Fitting a nanobody to a helical surface of a PIN domain protein

A surface that mixes aromatic and aliphatic side chains with charged ones poses an awkward problem: a binder has to cover the greasy parts without leaving polar groups cut off from both water and a partner. That was the situation at this mostly helical site on a PIN domain-containing protein from unclassified Candidatus Bathyarchaeota. All structures and binding outcomes here were computed predictions, not laboratory measurements.

Target sequence: MAGRAEAVIDASVVVKWFSEEEGTQSALKLRGEHIDGVMTLMAPDLLLYEVANALRYKPGFNEEKVGMAIGDLMDIQIDLIVPSRELVERSTALAYEYDITVYDSCYLALSEAMGVSLQTSDKRFYDNAKASGRLEHI

Starting nanobody, 113 residues: QVQLQESGGGLVQPGGSLRLSCAASGTIPSVNTVGWYRQAPGKERELVASILFLRVTIYAESVEGRFTISRDNVKNTLYLQMNSLKPEDTAMYYCRDITTNSWGQGTQVTVSS

Here is the predicted structure of the unmutated complex.
Amino acid sequence: MAGRAEAVIDASVVVKWFSEEEGTQSALKLRGEHIDGVMTLMAPDLLLYEVANALRYKPGFNEEKVGMAIGDLMDIQIDLIVPSRELVERSTALAYEYDITVYDSCYLALSEAMGVSLQTSDKRFYDNAKASGRLEHI
Amino acid sequence: QVQLQESGGGLVQPGGSLRLSCAASGTIPSVNTVGWYRQAPGKERELVASILFLRVTIYAESVEGRFTISRDNVKNTLYLQMNSLKPEDTAMYYCRDITTNSWGQGTQVTVSS
Repeated sequence: MAGRAEAVIDASVVVKWFSEEEGTQSALKLRGEHIDGVMTLMAPDLLLYEVANALRYKPGFNEEKVGMAIGDLMDIQIDLIVPSRELVERSTALAYEYDITVYDSCYLALSEAMGVSLQTSDKRFYDNAKASGRLEHI
Repeated sequence: QVQLQESGGGLVQPGGSLRLSCAASGTIPSVNTVGWYRQAPGKERELVASILFLRVTIYAESVEGRFTISRDNVKNTLYLQMNSLKPEDTAMYYCRDITTNSWGQGTQVTVSS
């Protein structure tokens, strides 16, 4: 059993890797720990689309730069999880339980399935689902 | 921790060019986000240009097309090529390793006739 920590991250954390805003330093720390092999970062494969969409609206980004950013993100080999029937069913249940979108709950479902924390910079998501005990707000 | 030192500032006429350099005392990992900031008197420090992650470059709207950020990982040096300079570009320019939140001391750029 490896002694390295594991966590799920969502798009709000990854977007901070590409913009300077509140929480960027904490987000970059997680990226550094992943690159250094101290931390294993995981996410649903939806992450790629959410990050691309968020970056599309950031100042200074265009089609070419969003594509380059997604390529860089994929190059550091975050463990991207394809949906399973069970995961989608659980995501749906959590969406009803916490009154959140399925796009948010799929991250929570993955953290539950893996027995690890979900790192988020999304205050609204954190506030809505913190009773699960799985979210950390960074 | 790696120390950063800017150079290349000076007095230049409008329309002129300057090349700023930022020498690092050690290796800056190629994955680190790095950038140039500036602060004019009485104003907040603002981002001018950055290299995000591995190779994505971002520029402030006011300098897009005139300034170019680059890095030489062998020399551990970050550059800012500033062309078509305007009086409003007058400021103290700072380099930064954004990932580690390390700042240089600054170099003054003054654009006046």

Numbering runs sequentially along each chain, without an antibody scheme. Each variant was made from the parent, meaning the best design up to that point.

In the starting model, CDR2 supplied most of the nonpolar contact, with binder residues L52 to I58 spread over target side chains including F18, F61, M68 and I76. Binder V31 in CDR1 lay against target I35, while framework Y37 and CDR3 R96 both engaged target E20.

The first variant combined F to L at position 53, I to R at position 58 and I to V at position 98, and was predicted to bind much more weakly. Binder F53 had nestled among target W17, F18, R31, D72 and I76, I58 had covered target G60 and F61, and the I98 backbone had hydrogen-bonded to target Q25. The variant could not be placed reliably. Putting a charge against F61 may have hurt, but no single replacement could be blamed.

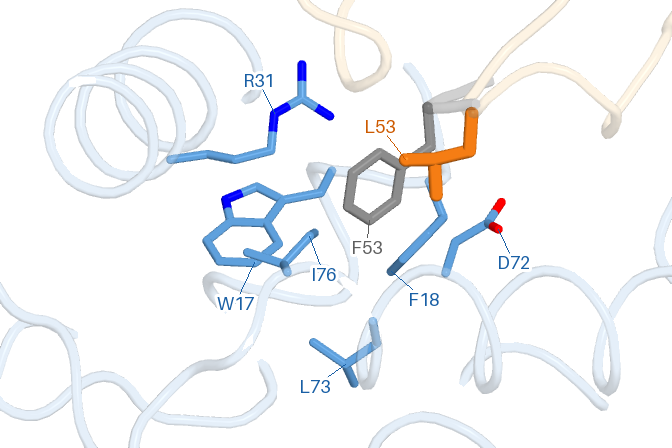
F to L at position 53 among target W17, F18, R31 and I76, with the old side chain gray, the new one orange and target residues blue. These views use one predicted model apiece and draw its polar contacts as dashes; the description keeps to bonds found in a majority of the models.

Changing only F to V at position 53 lowered predicted affinity. No dependable pose emerged, but valine is short and branches close to the backbone, so it probably could not fill the space the ring had occupied between target F18 and I76.

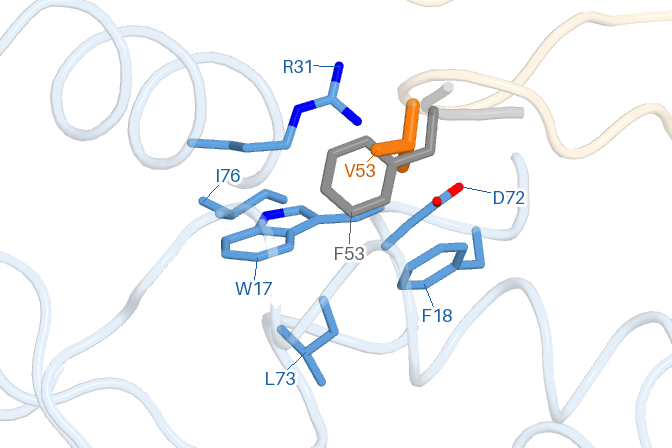
F to V at position 53, with target W17, F18, R31 and I76.

With R to G at position 55, predicted affinity also fell. The arginine had lain along target M68 and formed a salt bridge with target D72. Glycine can do neither and loosens the loop, a plausible explanation although the new binding geometry was uncertain.

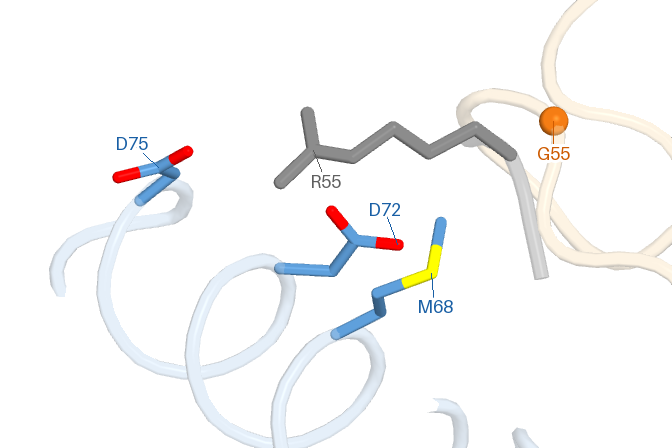
R to G at position 55, beside target M68, D72 and D75.

Next came L to H at position 54, I to F at position 58 and T to K at position 99, and predicted affinity fell steeply. In the parent these positions touched target D72, the G60 and F61 patch, and R31, respectively. Lysine would trade a hydrogen bond to R31 for a like charge nearby, but without a trustworthy pose that repulsion remained one suspect among several.

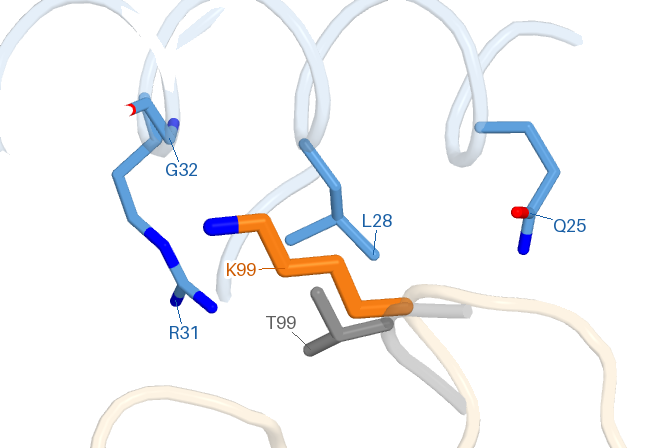
T to K at position 99, overlaid on the parent's pose near target Q25, L28 and R31.

Combining T to V at position 33, I to V at position 58 and T to N at position 99 left predicted affinity about the same. Binder T33 had only grazed target W17 and R31, whereas V33 rested on target L28. N99 also met L28, without threonine's hydrogen bond to R31, and the shorter V58 merely brushed target G60, F61 and K65. Elsewhere, binder L52 gained a backbone hydrogen bond to R31 and binder R55 lost its packing against target M68. Gains and losses apparently cancelled, and the parent was kept.

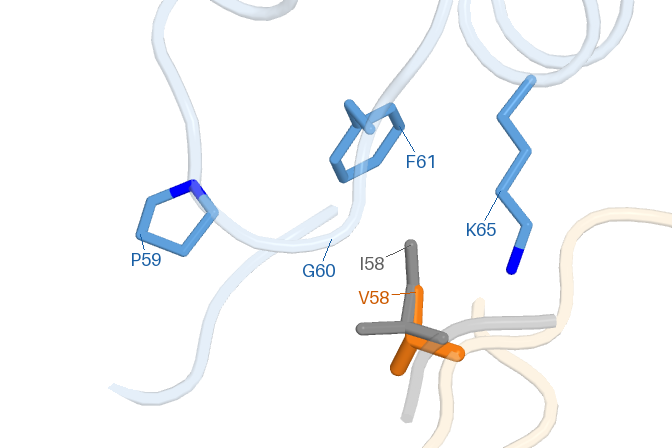
I to V at position 58, next to target G60, F61 and K65.

A variant carrying F to Y at position 53, L to I at position 54 and R to N at position 96 was predicted to bind more weakly. It added a hydroxyl to a closely packed ring, reshaped the side chain lying on target D72, and removed the charge that had paired with target E20. Its pose was too uncertain to separate these effects.

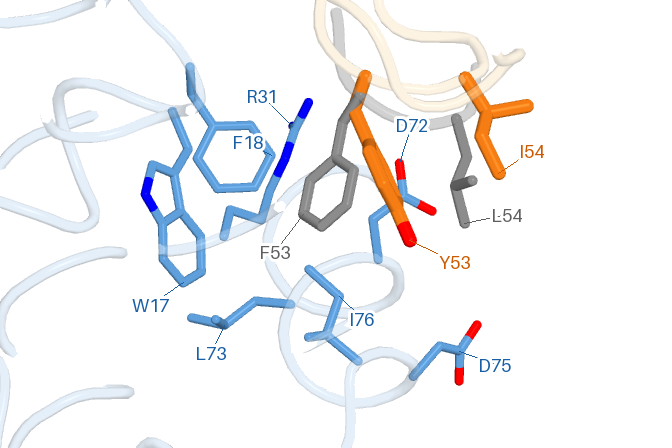
F to Y at position 53 and L to I at position 54, with target F18, R31, D72 and I76.

The replacement R to D at position 55 made predicted affinity much lower. No reliable complex was obtained, but the contrast with glycine suggested a reason: glycine simply removed the salt bridge to target D72, while aspartate also brought a negative charge toward D72 and nearby D75.

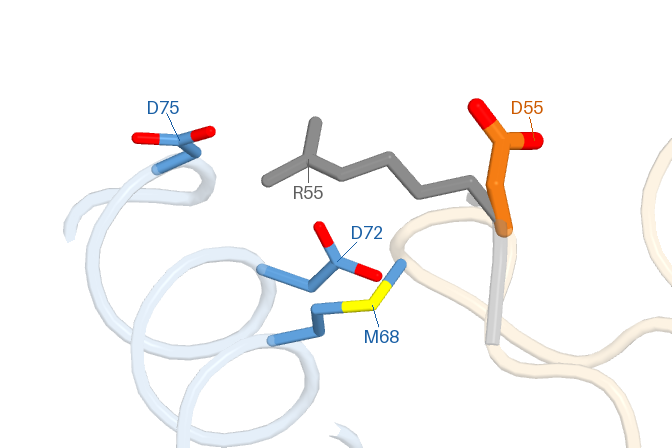
R to D at position 55, overlaid on the parent's pose beside target M68, D72 and D75.

Predicted binding weakened with F to G at position 53. Deleting the side chain presumably left a gap against target W17, F18 and I76, although the model settled on no convincing arrangement.

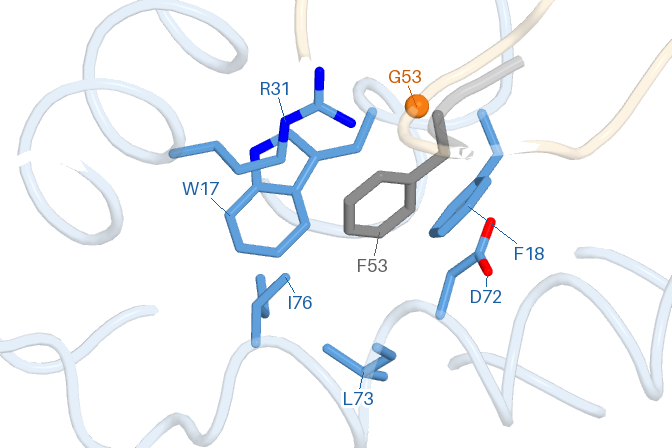
F to G at position 53, surrounded by target W17, F18, R31 and I76.

On its own, F to Y at position 53 gave lower predicted affinity too, and no clear pose. Tyrosine keeps the ring, so lost bulk could not be the cause. More likely its hydroxyl was crowded, or was costly to strip of water beside target F18 and I76.

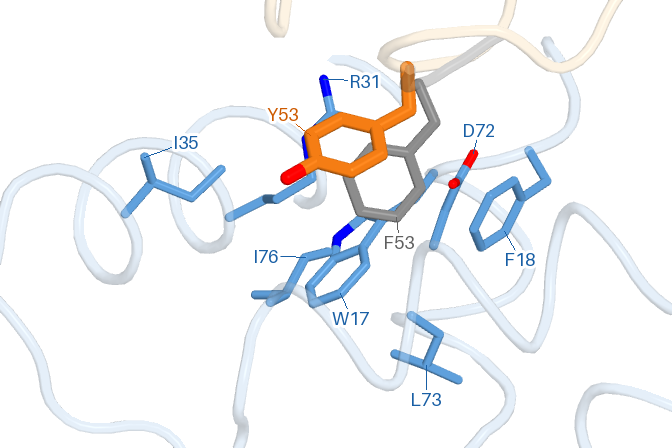
F to Y at position 53, with target W17, F18, I35 and I76.

Joining F to Y at position 53 with R to K at position 55 and I to L at position 98 again reduced predicted affinity. Lysine kept the charge that had faced target D72, and position 98 had bonded to target Q25 through its backbone, so both looked conservative. The new contacts were unresolved, and the tyrosine alone could have accounted for the loss.

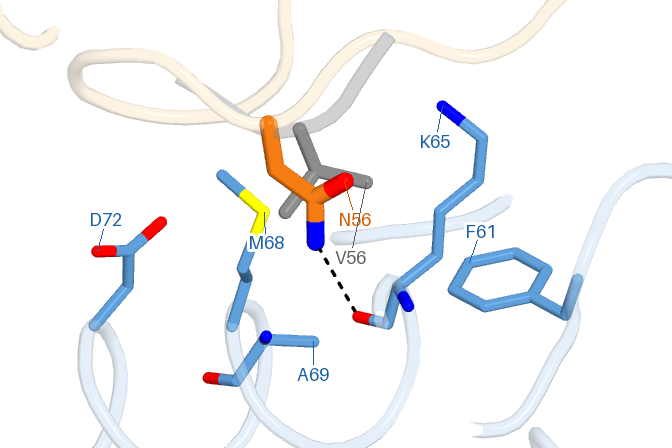
V to N at position 56, with target F61, K65, M68 and A69.



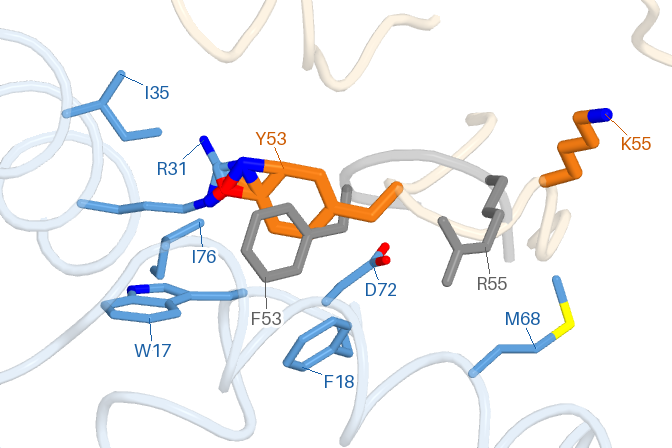
F to Y at position 53 and R to K at position 55, near target F18, M68, D72 and I76.

Tried just before that combination, V to N at position 56 had also lowered predicted affinity. Valine had covered target F61, M68 and A69, a nonpolar patch whose side chains offer an amide no good hydrogen-bonding partners. That mismatch was the likely cause, though the variant's placement was unclear.

With F to Y at position 53, R to P at position 96 and I to V at position 98, the nanobody was predicted to bind far more weakly. Proline removed the salt bridge to target E20 and may have distorted the backbone leading to the target Q25 contact. No credible pose was available to check this, and the valine's share was unknown.

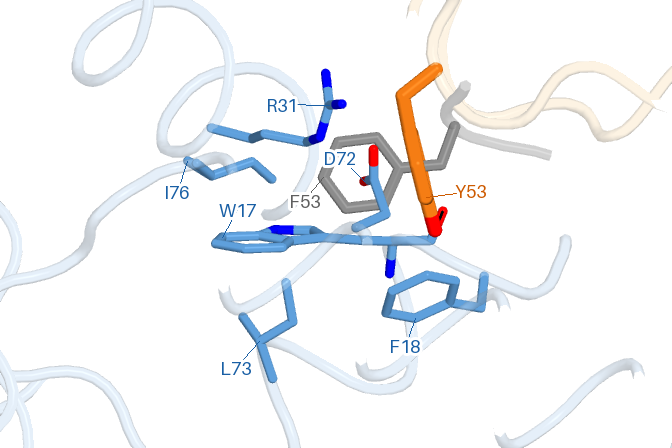
F to Y at position 53, facing target W17, F18, R31 and D72.

The single replacement T to N at position 33 raised predicted affinity greatly. Where threonine had hardly reached target W17 and R31, asparagine hydrogen-bonded to the W17 backbone and to R31. Its amide extends farther and can donate and accept at separate atoms, which apparently suited the spacing of these partners. This variant became the parent.

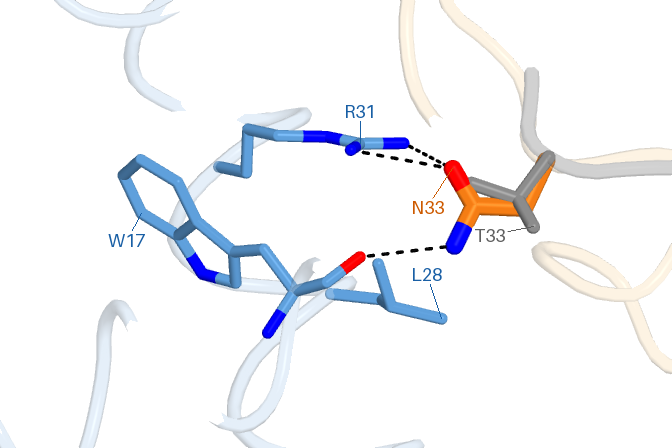
T to N at position 33, with target W17, L28 and R31.

From there, N to D at position 33 was predicted to bind more weakly. Aspartate formed a salt bridge with target R31 but lost the bond to the W17 backbone. The two side chains are nearly the same shape, so the amide's ability to donate a hydrogen bond seemed worth more here than a charge pair.

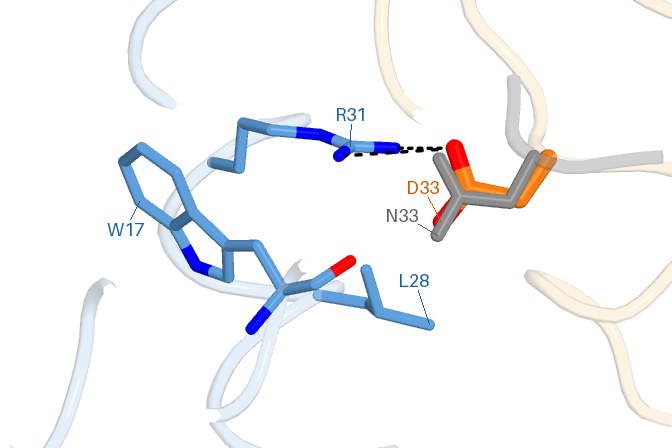
N to D at position 33, beside target W17, L28 and R31.

Predicted affinity was also lower than the parent's when N to D at position 33 came with L to F at position 54 and R to S at position 96. Binder F54 kept leucine's packing and backbone hydrogen bond with target D72 and additionally reached target I76. That apparently could not compensate for D33 giving up the target W17 bond and S96 losing hold of target E20.

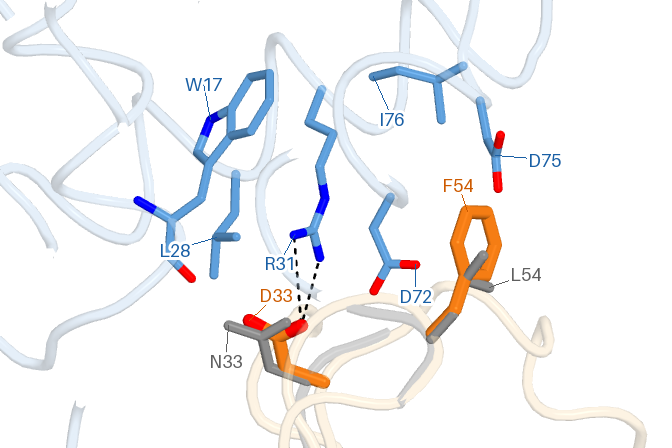
L to F at position 54 and N to D at position 33, with target W17, R31, D72 and I76.

A variant with V to T at position 31, F to L at position 53 and T to N at position 99 was predicted to bind more tightly. Binder T31 preserved the backbone hydrogen bond to target R31 and the contact with I35. L53 still met target F18, R31, D72 and I76 but no longer W17, and N99 stayed on target L28 while dropping the bond to R31. These contacts did not explain the gain, though they showed that leucine could occupy position 53 in this background. All three replacements joined N33 in the new parent.

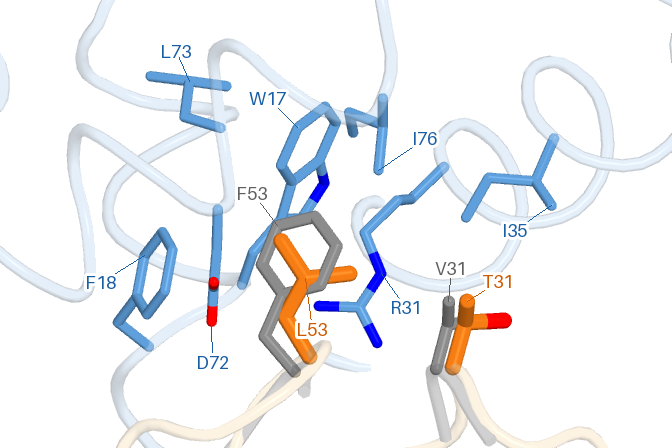
F to L at position 53 and V to T at position 31, among target F18, R31, I35 and I76.

After L to Q at position 53, predicted affinity dropped sharply. Glutamine hydrogen-bonded to target R31 and the D72 backbone, but lost the packing against target F18 and I76. Binder L54 and R55 also lost their backbone hydrogen bonds to D72. The new polar contacts seemed a poor exchange for nonpolar packing and a well-seated loop.

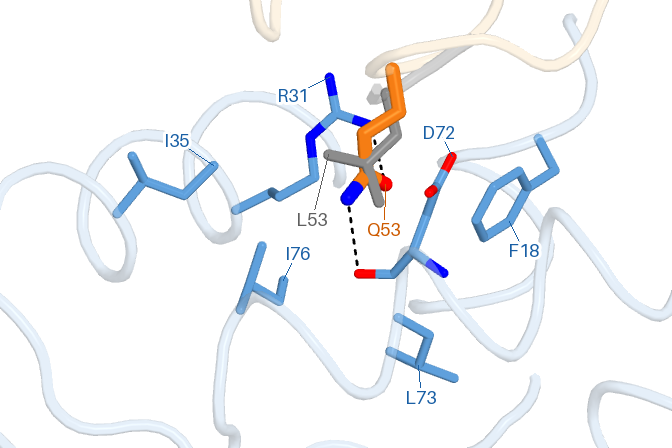
L to Q at position 53, with target F18, R31, D72 and I76.

Making S to I at position 30, T to K at position 57 and N to D at position 101 left predicted affinity essentially unchanged. Position 30 had no consistent target contact either way, and position 101 only skimmed target Q25. Binder K57 lost threonine's side-chain hydrogen bond to target K65 but kept the backbone one, which may have been enough. The parent was retained.

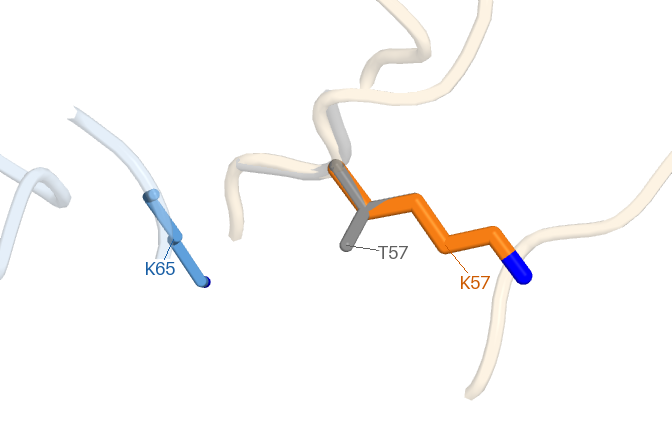
T to K at position 57, beside target K65.

The best design overall carried V to T at position 31, T to N at position 33, F to L at position 53 and T to N at position 99. It had a confidently modelled interface and was predicted to bind much more tightly than the starting nanobody.

Final sequence: QVQLQESGGGLVQPGGSLRLSCAASGTIPSTNNVGWYRQAPGKERELVASILLLRVTIYAESVEGRFTISRDNVKNTLYLQMNSLKPEDTAMYYCRDINTNSWGQGTQVTVSS

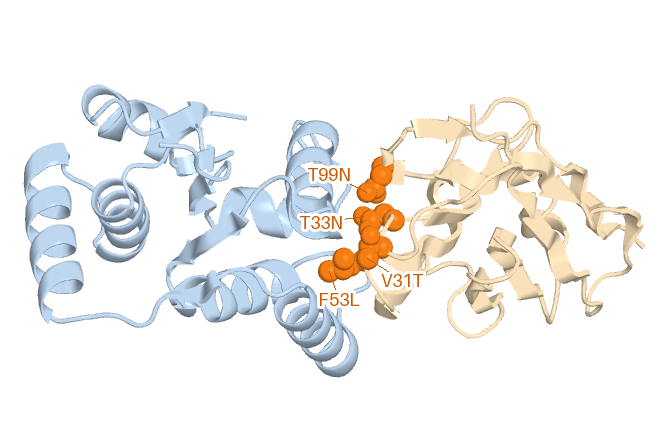
The whole final complex, with the target pale blue, the binder pale orange and side chains that differ from the start as orange spheres.

Taken together, the predictions favored asparagine at binder position 33, bridging the target W17 backbone and R31, and this was the only gain traced to a single replacement. In CDR2 they favored a sizeable nonpolar side chain at position 53 against target F18 and I76, either phenylalanine or, in the final background, leucine. They also favored valine at position 56 on the target F61, M68 and A69 patch, and arginine at position 55 facing target D72. Binder R96 paired with target E20 and an aliphatic residue at position 58 looked worth keeping, although neither position was tested alone. Positions 30, 57 and 101 appeared more forgiving.

The predictions disfavored small or polar side chains at position 53, an amide at 56, glycine or especially an acid at 55, and aspartate in place of asparagine at 33. Added polarity was best placed where it could find partners without displacing nonpolar packing.